The target is a desulfoferrodoxin ferrous iron-binding domain-containing protein from Campylobacterales.

Target sequence: MLRRDALKLAAIAALATTYASAYDEKLIVNKKKMEIKDPANMTELELKHSPEIKVGAADAQGFSLVEVNIGQKGVIHPSVDNHWIYEIELLADGKKVADVSLEPTTSRGFLAARVNTKDVKILSAISRCNLHGEYSASIKL

Starting nanobody, numbered sequentially along the chain: EVQLVESGGGVVQPGGSLRLSCVASRIGGEIEAVAWYRQTPGNQRDWLATILLSGLTLYADSVKGRFTVSRDNAKNTVYLQMNSLRPEDTALYYCRDEDDDYWGQGTLVTVSS

Structure prediction before any mutation:
């Protein structure tokens, strides 16, 4: 029993380390929190990394479709082996309501969720890029 | 307003070494992430390595252990040290500004016996 259990654990660990769908976390080299220098004159880097939040009308139960693209004003962040948005986090009044973990090349910076927006004043999103750190944006409801 | 100038390409024999340079400057600031790519005719550009202002680095598996990226921030220069060169390393080598997506003009490396 112990030898077979050890072999099962070793096989699971080896399989986990060979999963093609998981990125190498060593590719995440910058976790710095970034700020927009001048919101009236955002740079290409700032536009490419800033979340863009859209909120639809609430349904009968008070839930709105919330969509988050990474890049503003039509600038879209790439997704390639060495440079991508690995995580998006959505918050309502500072409380996390959804997140997504994204794989390079096969997915691109987008999150959609049905969010209870009753009495919510601010929606915020955080974008995390493996090279350029994290950017945030908010909208008032 | 981004300038990227690669140099140091040339002809080397298999097993040899070569050091490429990229002078990478931006008016009004520094470039956070600079990367090296290479391209053979008819193919996409392949990513090789990336270096941040901090000196943190990433490498493609294909060159890990043979290539080393480094930077001298005082000179606005990024280097690619290439060791144990093989004929399949023959390519145009480019540096790229990963902040604003600008490319250099490329420098040719030929590895032939």
């Amino acid at each position: 029993m112990l030898r077979r259990d050890a072999l099962k654990l070793a096989a699971i660990a080896a399989l986990a380390t060979t999963y093609a769908s998981a990125y190498d976390e060593k590719l995440i080299v910058n976790k710095k929190k970034m700020e927009i220098k001048d919101p009236a004159n955002m740079t290409e880097l700032e536009l490419k990394h800033s979340p863009e939040i859209k909120v639809g009308a609430a349904d009968a139960q008070g839930f709105s479709l919330v969509e988050v693209n990474i890049g503003q004003k039509g600038v879209i962040h790439p997704s390639v082996d060495n440079h991508w948005i690995y995580e998006i986090e959505l918050l309502a009044d500072g409380k996390k309501v959804a997140d997504v973990s994204l794989e390079p090349t096969t997915s691109r910076g987008f999150l959609a969720a049905r969010v209870n927006t009753k009495d919510v004043k601010i929606l915020s999103a955080i974008s995390r890029c493996n090279l350029h750190g994290e950017y945030s944006a908010s909208i008032k409801l | 307003e981004v300038q990227l100038v690669e140099s140091g390409g040339g002809v080397v024999q298999p097993g040899g070494s070569l050091r490429l340079s990229c002078v990478a400057s931006r008016i009004g600031g520094e470039i956070e992430a600079v990367a090296w790519y290479r391209q053979t005719p008819g193919n996409q550009r392949d990513w090789l390595a990336t270096i941040l202002l901090s000196g943190l680095t990433l490498y493609a598996d294909s060159v890990k252990g043979r290539f080393t990226v480094s930077r001298d921030n005082a000179k606005n220069t990024v280097y690619l040290q290439m060791n144990s060169l093989r004929p399949e390393d023959t390519a145009l080598y480019y540096c790229r500004d990963e902040d604003d997506d600008y490319w250099g003009q490329g420098t040719l490396v030929t590895v032939s016996s």

All structures and binding effects described here are computed predictions, not experimental findings.

## Design 1: L58→E/D99→H

The binder's L58, in CDR2, packs against target L27 and V29. Its D99, in CDR3, touches target L45 and hydrogen-bonds to H132 and, through the backbone, K48. Per the model, L58→E/D99→H probably lowers affinity sharply. No reliable pose emerges, and either mutation could be responsible. The starting sequence remains the running best.

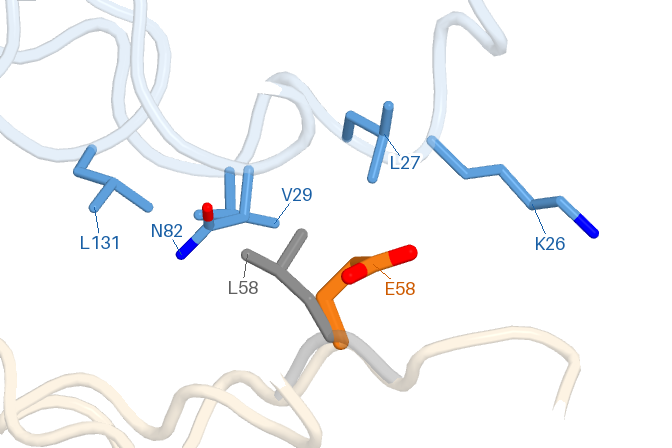
L58→E laid onto the earlier pose, with the old side chain gray, the new one orange, and target K26, L27, V29, N82 and L131 blue. Dashes in these pictures mark polar contacts in a single prediction; the description keeps to bonds found in a majority of the models.

## Design 2: D99→S

Here only D99 changes, the binder residue contacting target L45, K48 and H132. With D99→S, the predicted hold on the target loosens greatly. The model cannot place the binder with confidence. Serine is shorter and uncharged, so it probably cannot reproduce aspartate's interaction with H132. D99 stays.

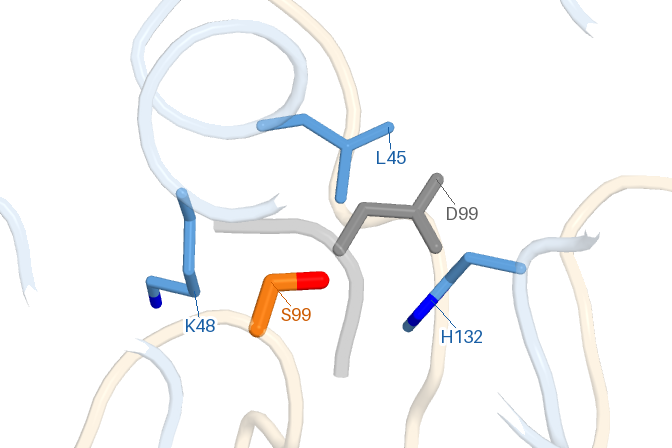
D99→S with target L45, K48 and H132.

## Design 3: L56→K/D100→H

The binder's L56 (CDR2) grazes target V29, and its D100 (CDR3) grazes E44 and L45. This variant is predicted to bind more strongly than the running best, and replaces it. K56 packs against V29 and hydrogen-bonds to its backbone, H100 rests on E44, and binder E98 gains a hydrogen bond to target H83. Lysine's reach may help, as may removing an acid beside E44, but neither mutation can be credited alone.

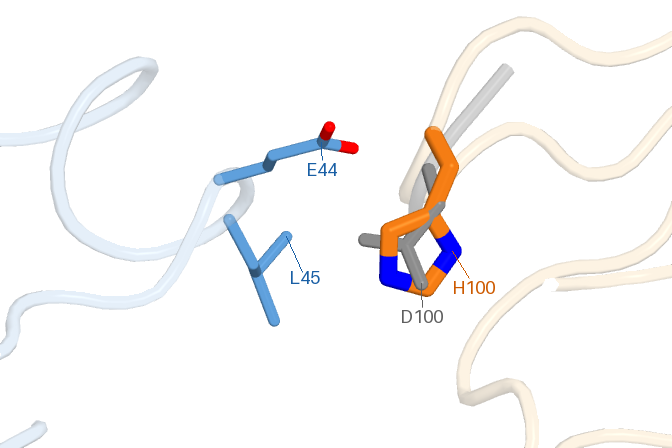
D100→H with target E44 and L45.

## Design 4: T50→V

The binder's T50, in CDR2, lies against target L131. With valine there, the design is expected to bind as tightly as the running best. V50 keeps that contact, although binder Y37 loses its hydrogen bond to target N82. The two side chains have similar shapes, which suggests that threonine's hydroxyl matters little. T50 is retained.

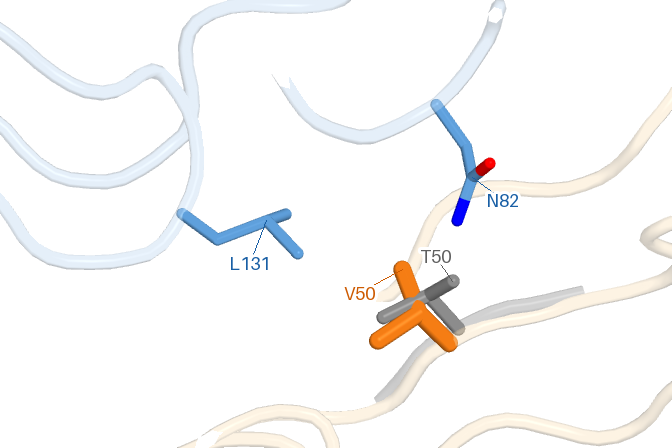
T50→V with target N82 and L131.

## Design 5: D101→E

In CDR3, the binder's D101 forms a salt bridge with target K48. D101→E likely makes the binder neither tighter nor looser in the model. The longer acid preserves the bridge, probably helped by lysine's flexibility, and binder E98 loses its bond to target H83 at no evident cost. The running best keeps D101.

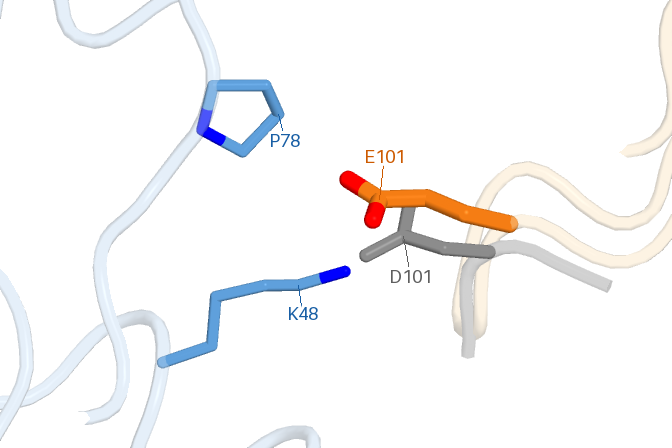
D101→E with target K48 and P78.

## Design 6: L52→F/E98→G

The binder's L52, in CDR2, contacts target V29 and L131. Its E98 also touches L131, hydrogen-bonds to H83 and makes a backbone hydrogen bond to K48. Per the model, this pair probably cuts affinity severely, and it is discarded. There is no dependable pose. The ring could crowd the interface, or glycine could leave a gap and slacken CDR3.

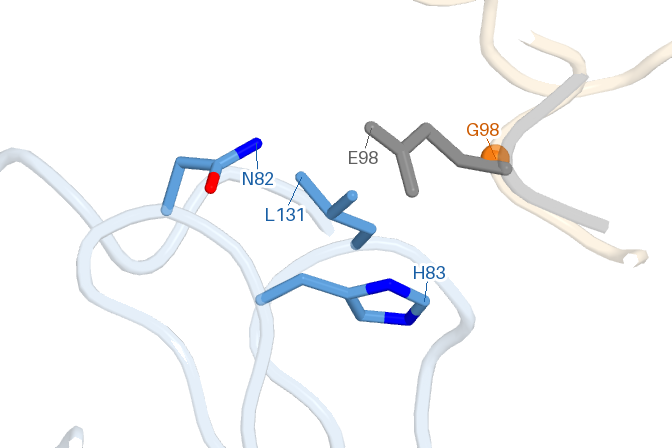
E98→G laid onto the earlier pose, with target N82, H83 and L131.

## Design 7: T50→I/L52→Y

Both T50 and L52 of the binder touch target L131, and L52 also meets V29. With T50→I/L52→Y, the computed hold becomes far looser, so neither is kept. No convincing complex forms. Both side chains grow and may overfill the space around L131, though their effects cannot be separated.

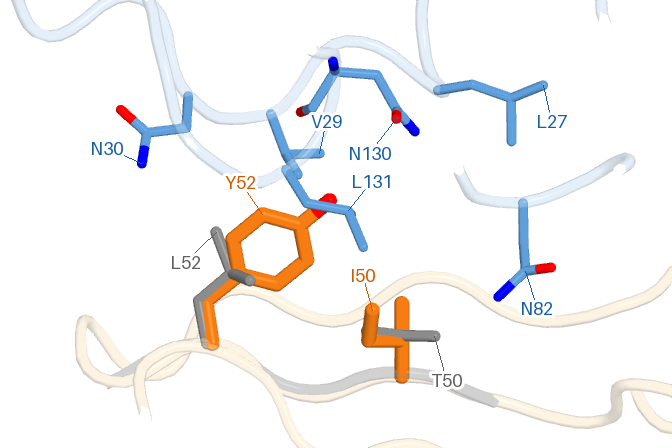
T50→I/L52→Y laid onto the earlier pose, with target V29, N30, L131 and nearby residues.

## Design 8: L58→R/Y102→R

The binder's L58 sits on target L27 and V29, while Y102, in CDR3, only brushes E44. The variant seems, in the model, to bind much less strongly than the running best, and is dropped.

Yet R58 forms a salt bridge with target D24, hydrogen-bonds to the K26 backbone and packs against K26, L27 and V29. R102 pairs with E44, and binder W47 reaches L27. Binder T50 does lose target L131, so the new contacts may come at the expense of the central fit.

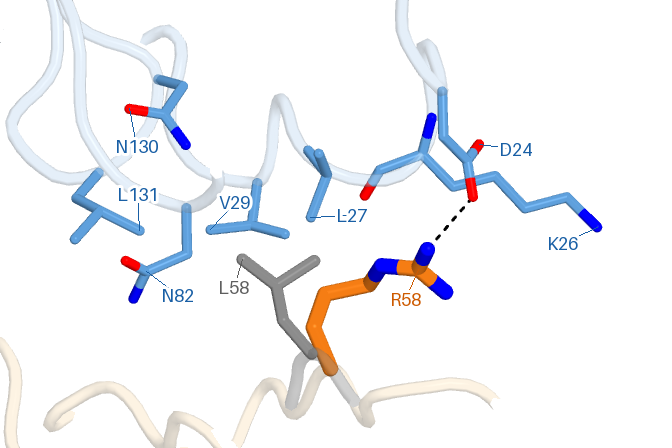
L58→R with target D24, K26, L27, V29 and nearby residues.

## Design 9: L52→F

This design changes only the binder's L52, which touches target V29 and L131. The result is predicted to be a far looser binder than the running best, which stands. Again no pose is trustworthy. Phenylalanine is hydrophobic like leucine, so its size and rigid shape are the likely problem. This mutation could account for design 6 by itself.

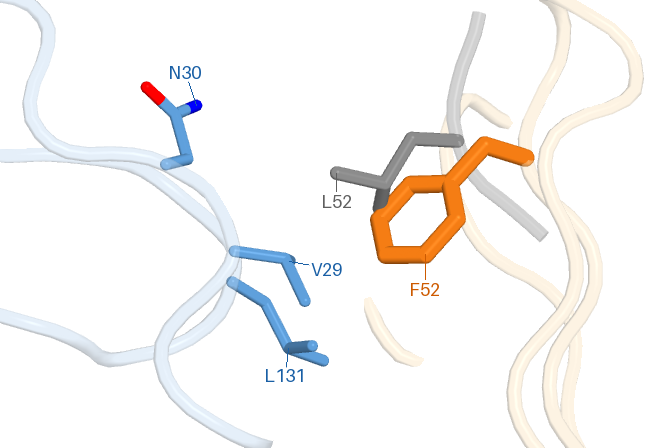
L52→F with target V29, N30 and L131.

## Design 10: A33→R

The binder's A33, in CDR1, rests against target L131. A33→R likely makes the binder much looser, by prediction, and is not adopted. The model finds no settled pose. A long, charged side chain probably cannot fit where a methyl group meets leucine.

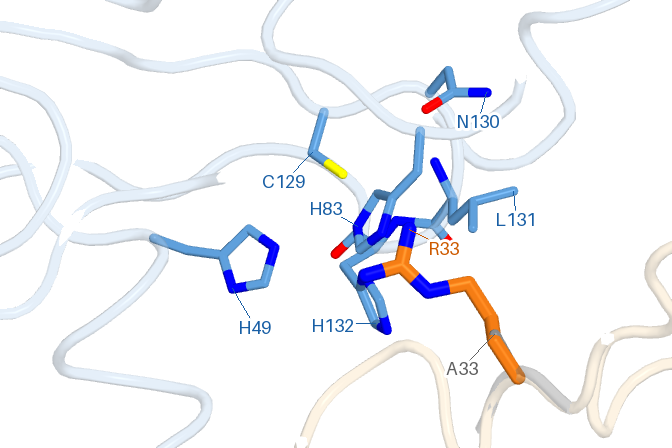
A33→R laid onto the earlier pose, with target H83, L131, H132 and nearby residues.

## Design 11: L58→I

The binder's L58 still contacts target L27 and V29. Per the model, L58→I probably boosts affinity, and this design becomes the running best. I58 keeps L27 but gives up V29, while binder E98 gains a hydrogen bond to target N82. Isoleucine branches closer to the backbone and may seat CDR2 better, although the contacts offer no clear explanation.

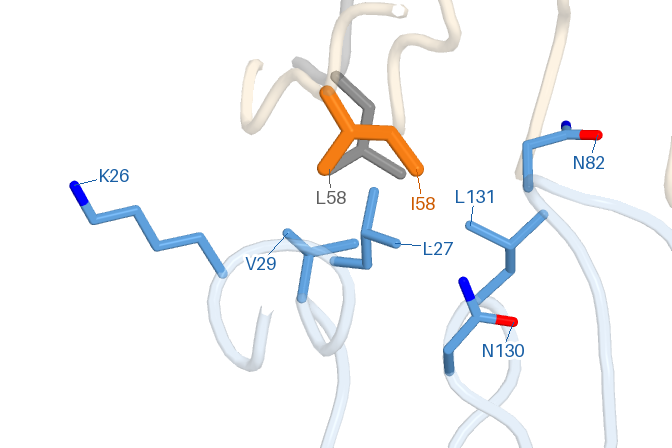
L58→I with target K26, L27, V29 and nearby residues.

## Design 12: E32→M/L52→F

The binder's E32, in CDR1, lies against target H132, and L52 against V29 and L131. With both mutated, the modelled hold loosens drastically, and the running best is unchanged. The pose is unresolved. Since L52→F alone had the same effect, this says little about methionine at position 32.

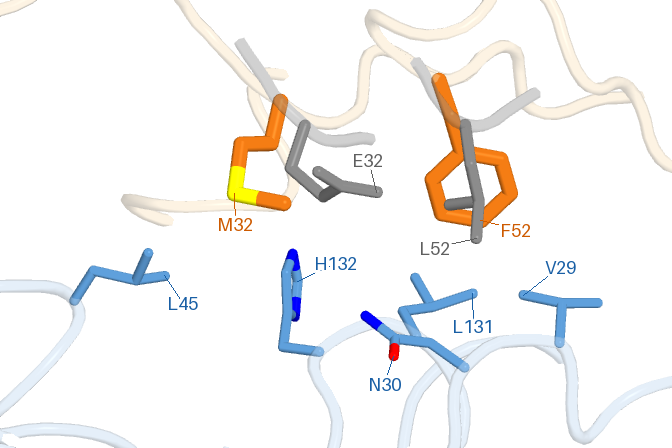
E32→M/L52→F with target V29, N30, L45, L131 and H132.

## Design 13: I58→N

The binder's I58 packs against target L27. The I58→N variant is expected to bind far less strongly than the running best, so I58 stays. N58 hydrogen-bonds to the target's K26 backbone but leaves L27. Binder L52 also loses target L131, and binder E98 its bond to N82. A polar contact apparently cannot replace hydrophobic packing here.

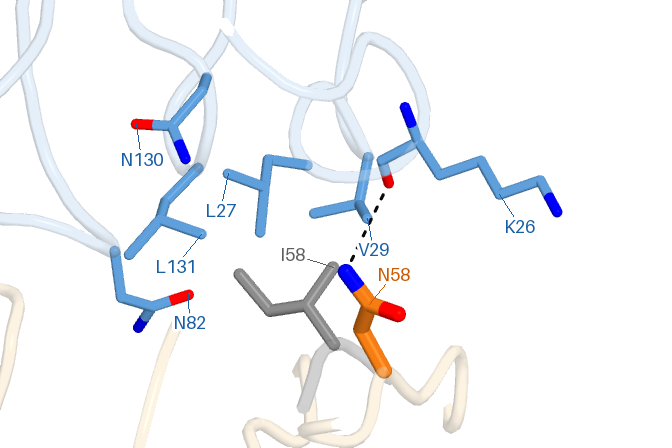
I58→N with target K26, L27, V29 and nearby residues.

## Design 14: L52→I

The binder's L52 spans target V29 and L131. With isoleucine in its place, the design is predicted to be a tighter binder than the running best, and takes over. I52 packs against V29 and N30 instead, and binder E98 loses its bond to target N82. Isoleucine may fit this target loop better without adding bulk. Design 13 also lost those L131 and N82 contacts, which points to L27 as its more important loss.

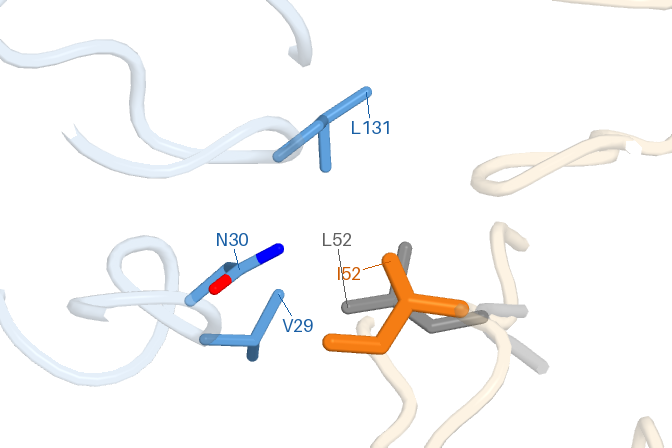
L52→I with target V29, N30 and L131.

## Design 15: T57→S/D101→T

The binder's T57, in CDR2, skims target V29, and D101 is salt-bridged to K48. This pair likely leaves predicted binding neither tighter nor looser, and is not carried forward. S57 still skims V29. T101 hardly reaches K48, and binder E98 loses its backbone bond to that lysine. The salt bridge thus appears dispensable, unless serine compensates for it.

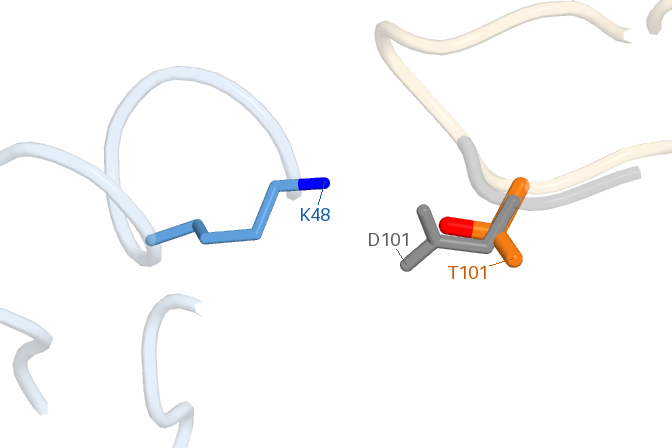
D101→T with target K48.

## Design 16: I52→F

The binder's I52 now rests on target V29 and N30. Per the model, I52→F probably lowers affinity steeply, so isoleucine remains. No credible pose results, as with every aromatic residue tried here, suggesting that a ring still does not fit.

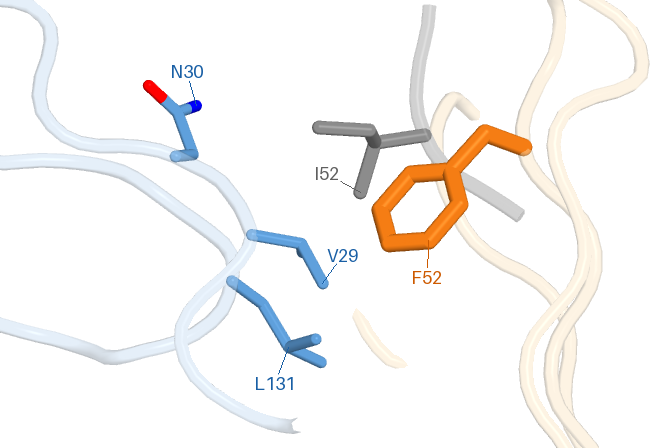
I52→F with target V29, N30 and L131.

## Design 17: E98→A

The binder's E98 packs against target L131 and makes a backbone hydrogen bond to K48. With E98→A, the predicted hold loosens greatly, and the mutation is rejected. A98 makes a backbone bond to target H83 instead. Binder D101 loses its bridge to K48, and binder K64 comes close to the like-charged target K26. Design 15 tolerated losing the bonds to K48, so lost packing on L131 or a shifted pose is the likelier cause.

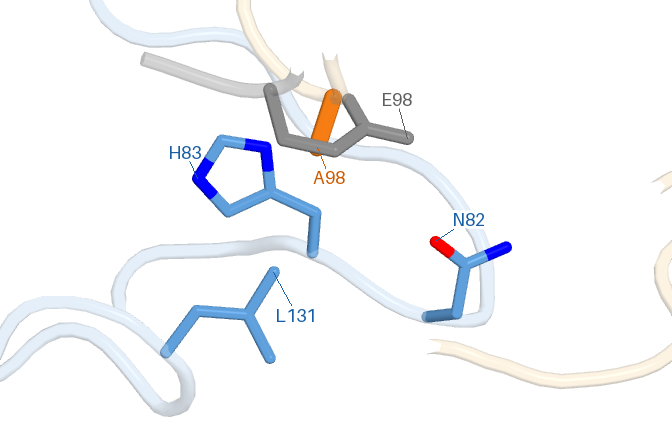
E98→A with target N82, H83 and L131.

## What the target wants

The best overall is design 14, carrying L52→I/L56→K/L58→I/D100→H. It has a confidently modelled interface and is predicted to bind far better than the starting nanobody.

Final sequence: EVQLVESGGGVVQPGGSLRLSCVASRIGGEIEAVAWYRQTPGNQRDWLATIILSGKTIYADSVKGRFTVSRDNAKNTVYLQMNSLRPEDTALYYCRDEDHDYWGQGTLVTVSS

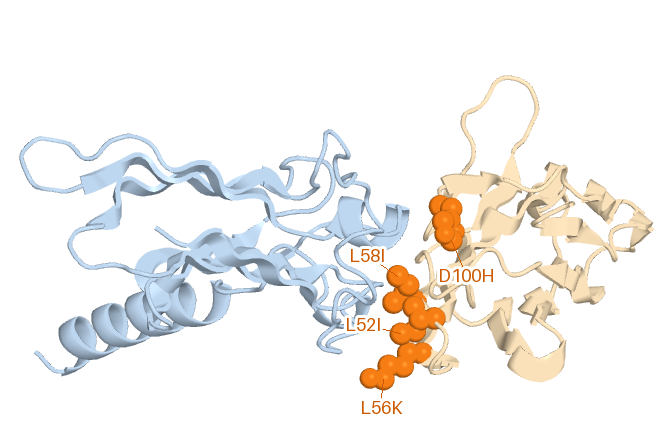
The final complex, with the target pale blue, the binder pale orange and the side chains that differ from the start as orange spheres.

The predictions favor compact hydrophobic side chains in CDR2, with I52 against target V29 and N30, and I58 against L27. Around target L131, they favor small residues: alanine at binder position 33, and threonine or valine at 50.

In CDR3, they favor keeping E98 against target L131 and D99 against L45, K48 and H132. Position 101 is more permissive. K56 beside target V29 and H100 are supported only as a pair. Binder E32 contacts target N30 and H132, and framework residues Y37 and W47 meet N82, but none is tested alone.

The predictions argue against aromatic rings at 52, arginine at 33, and shortening E98 or D99. Polar or charged residues at 58 also fare poorly, though only asparagine is tested by itself. On this target, a close fit appears to count for more than added salt bridges.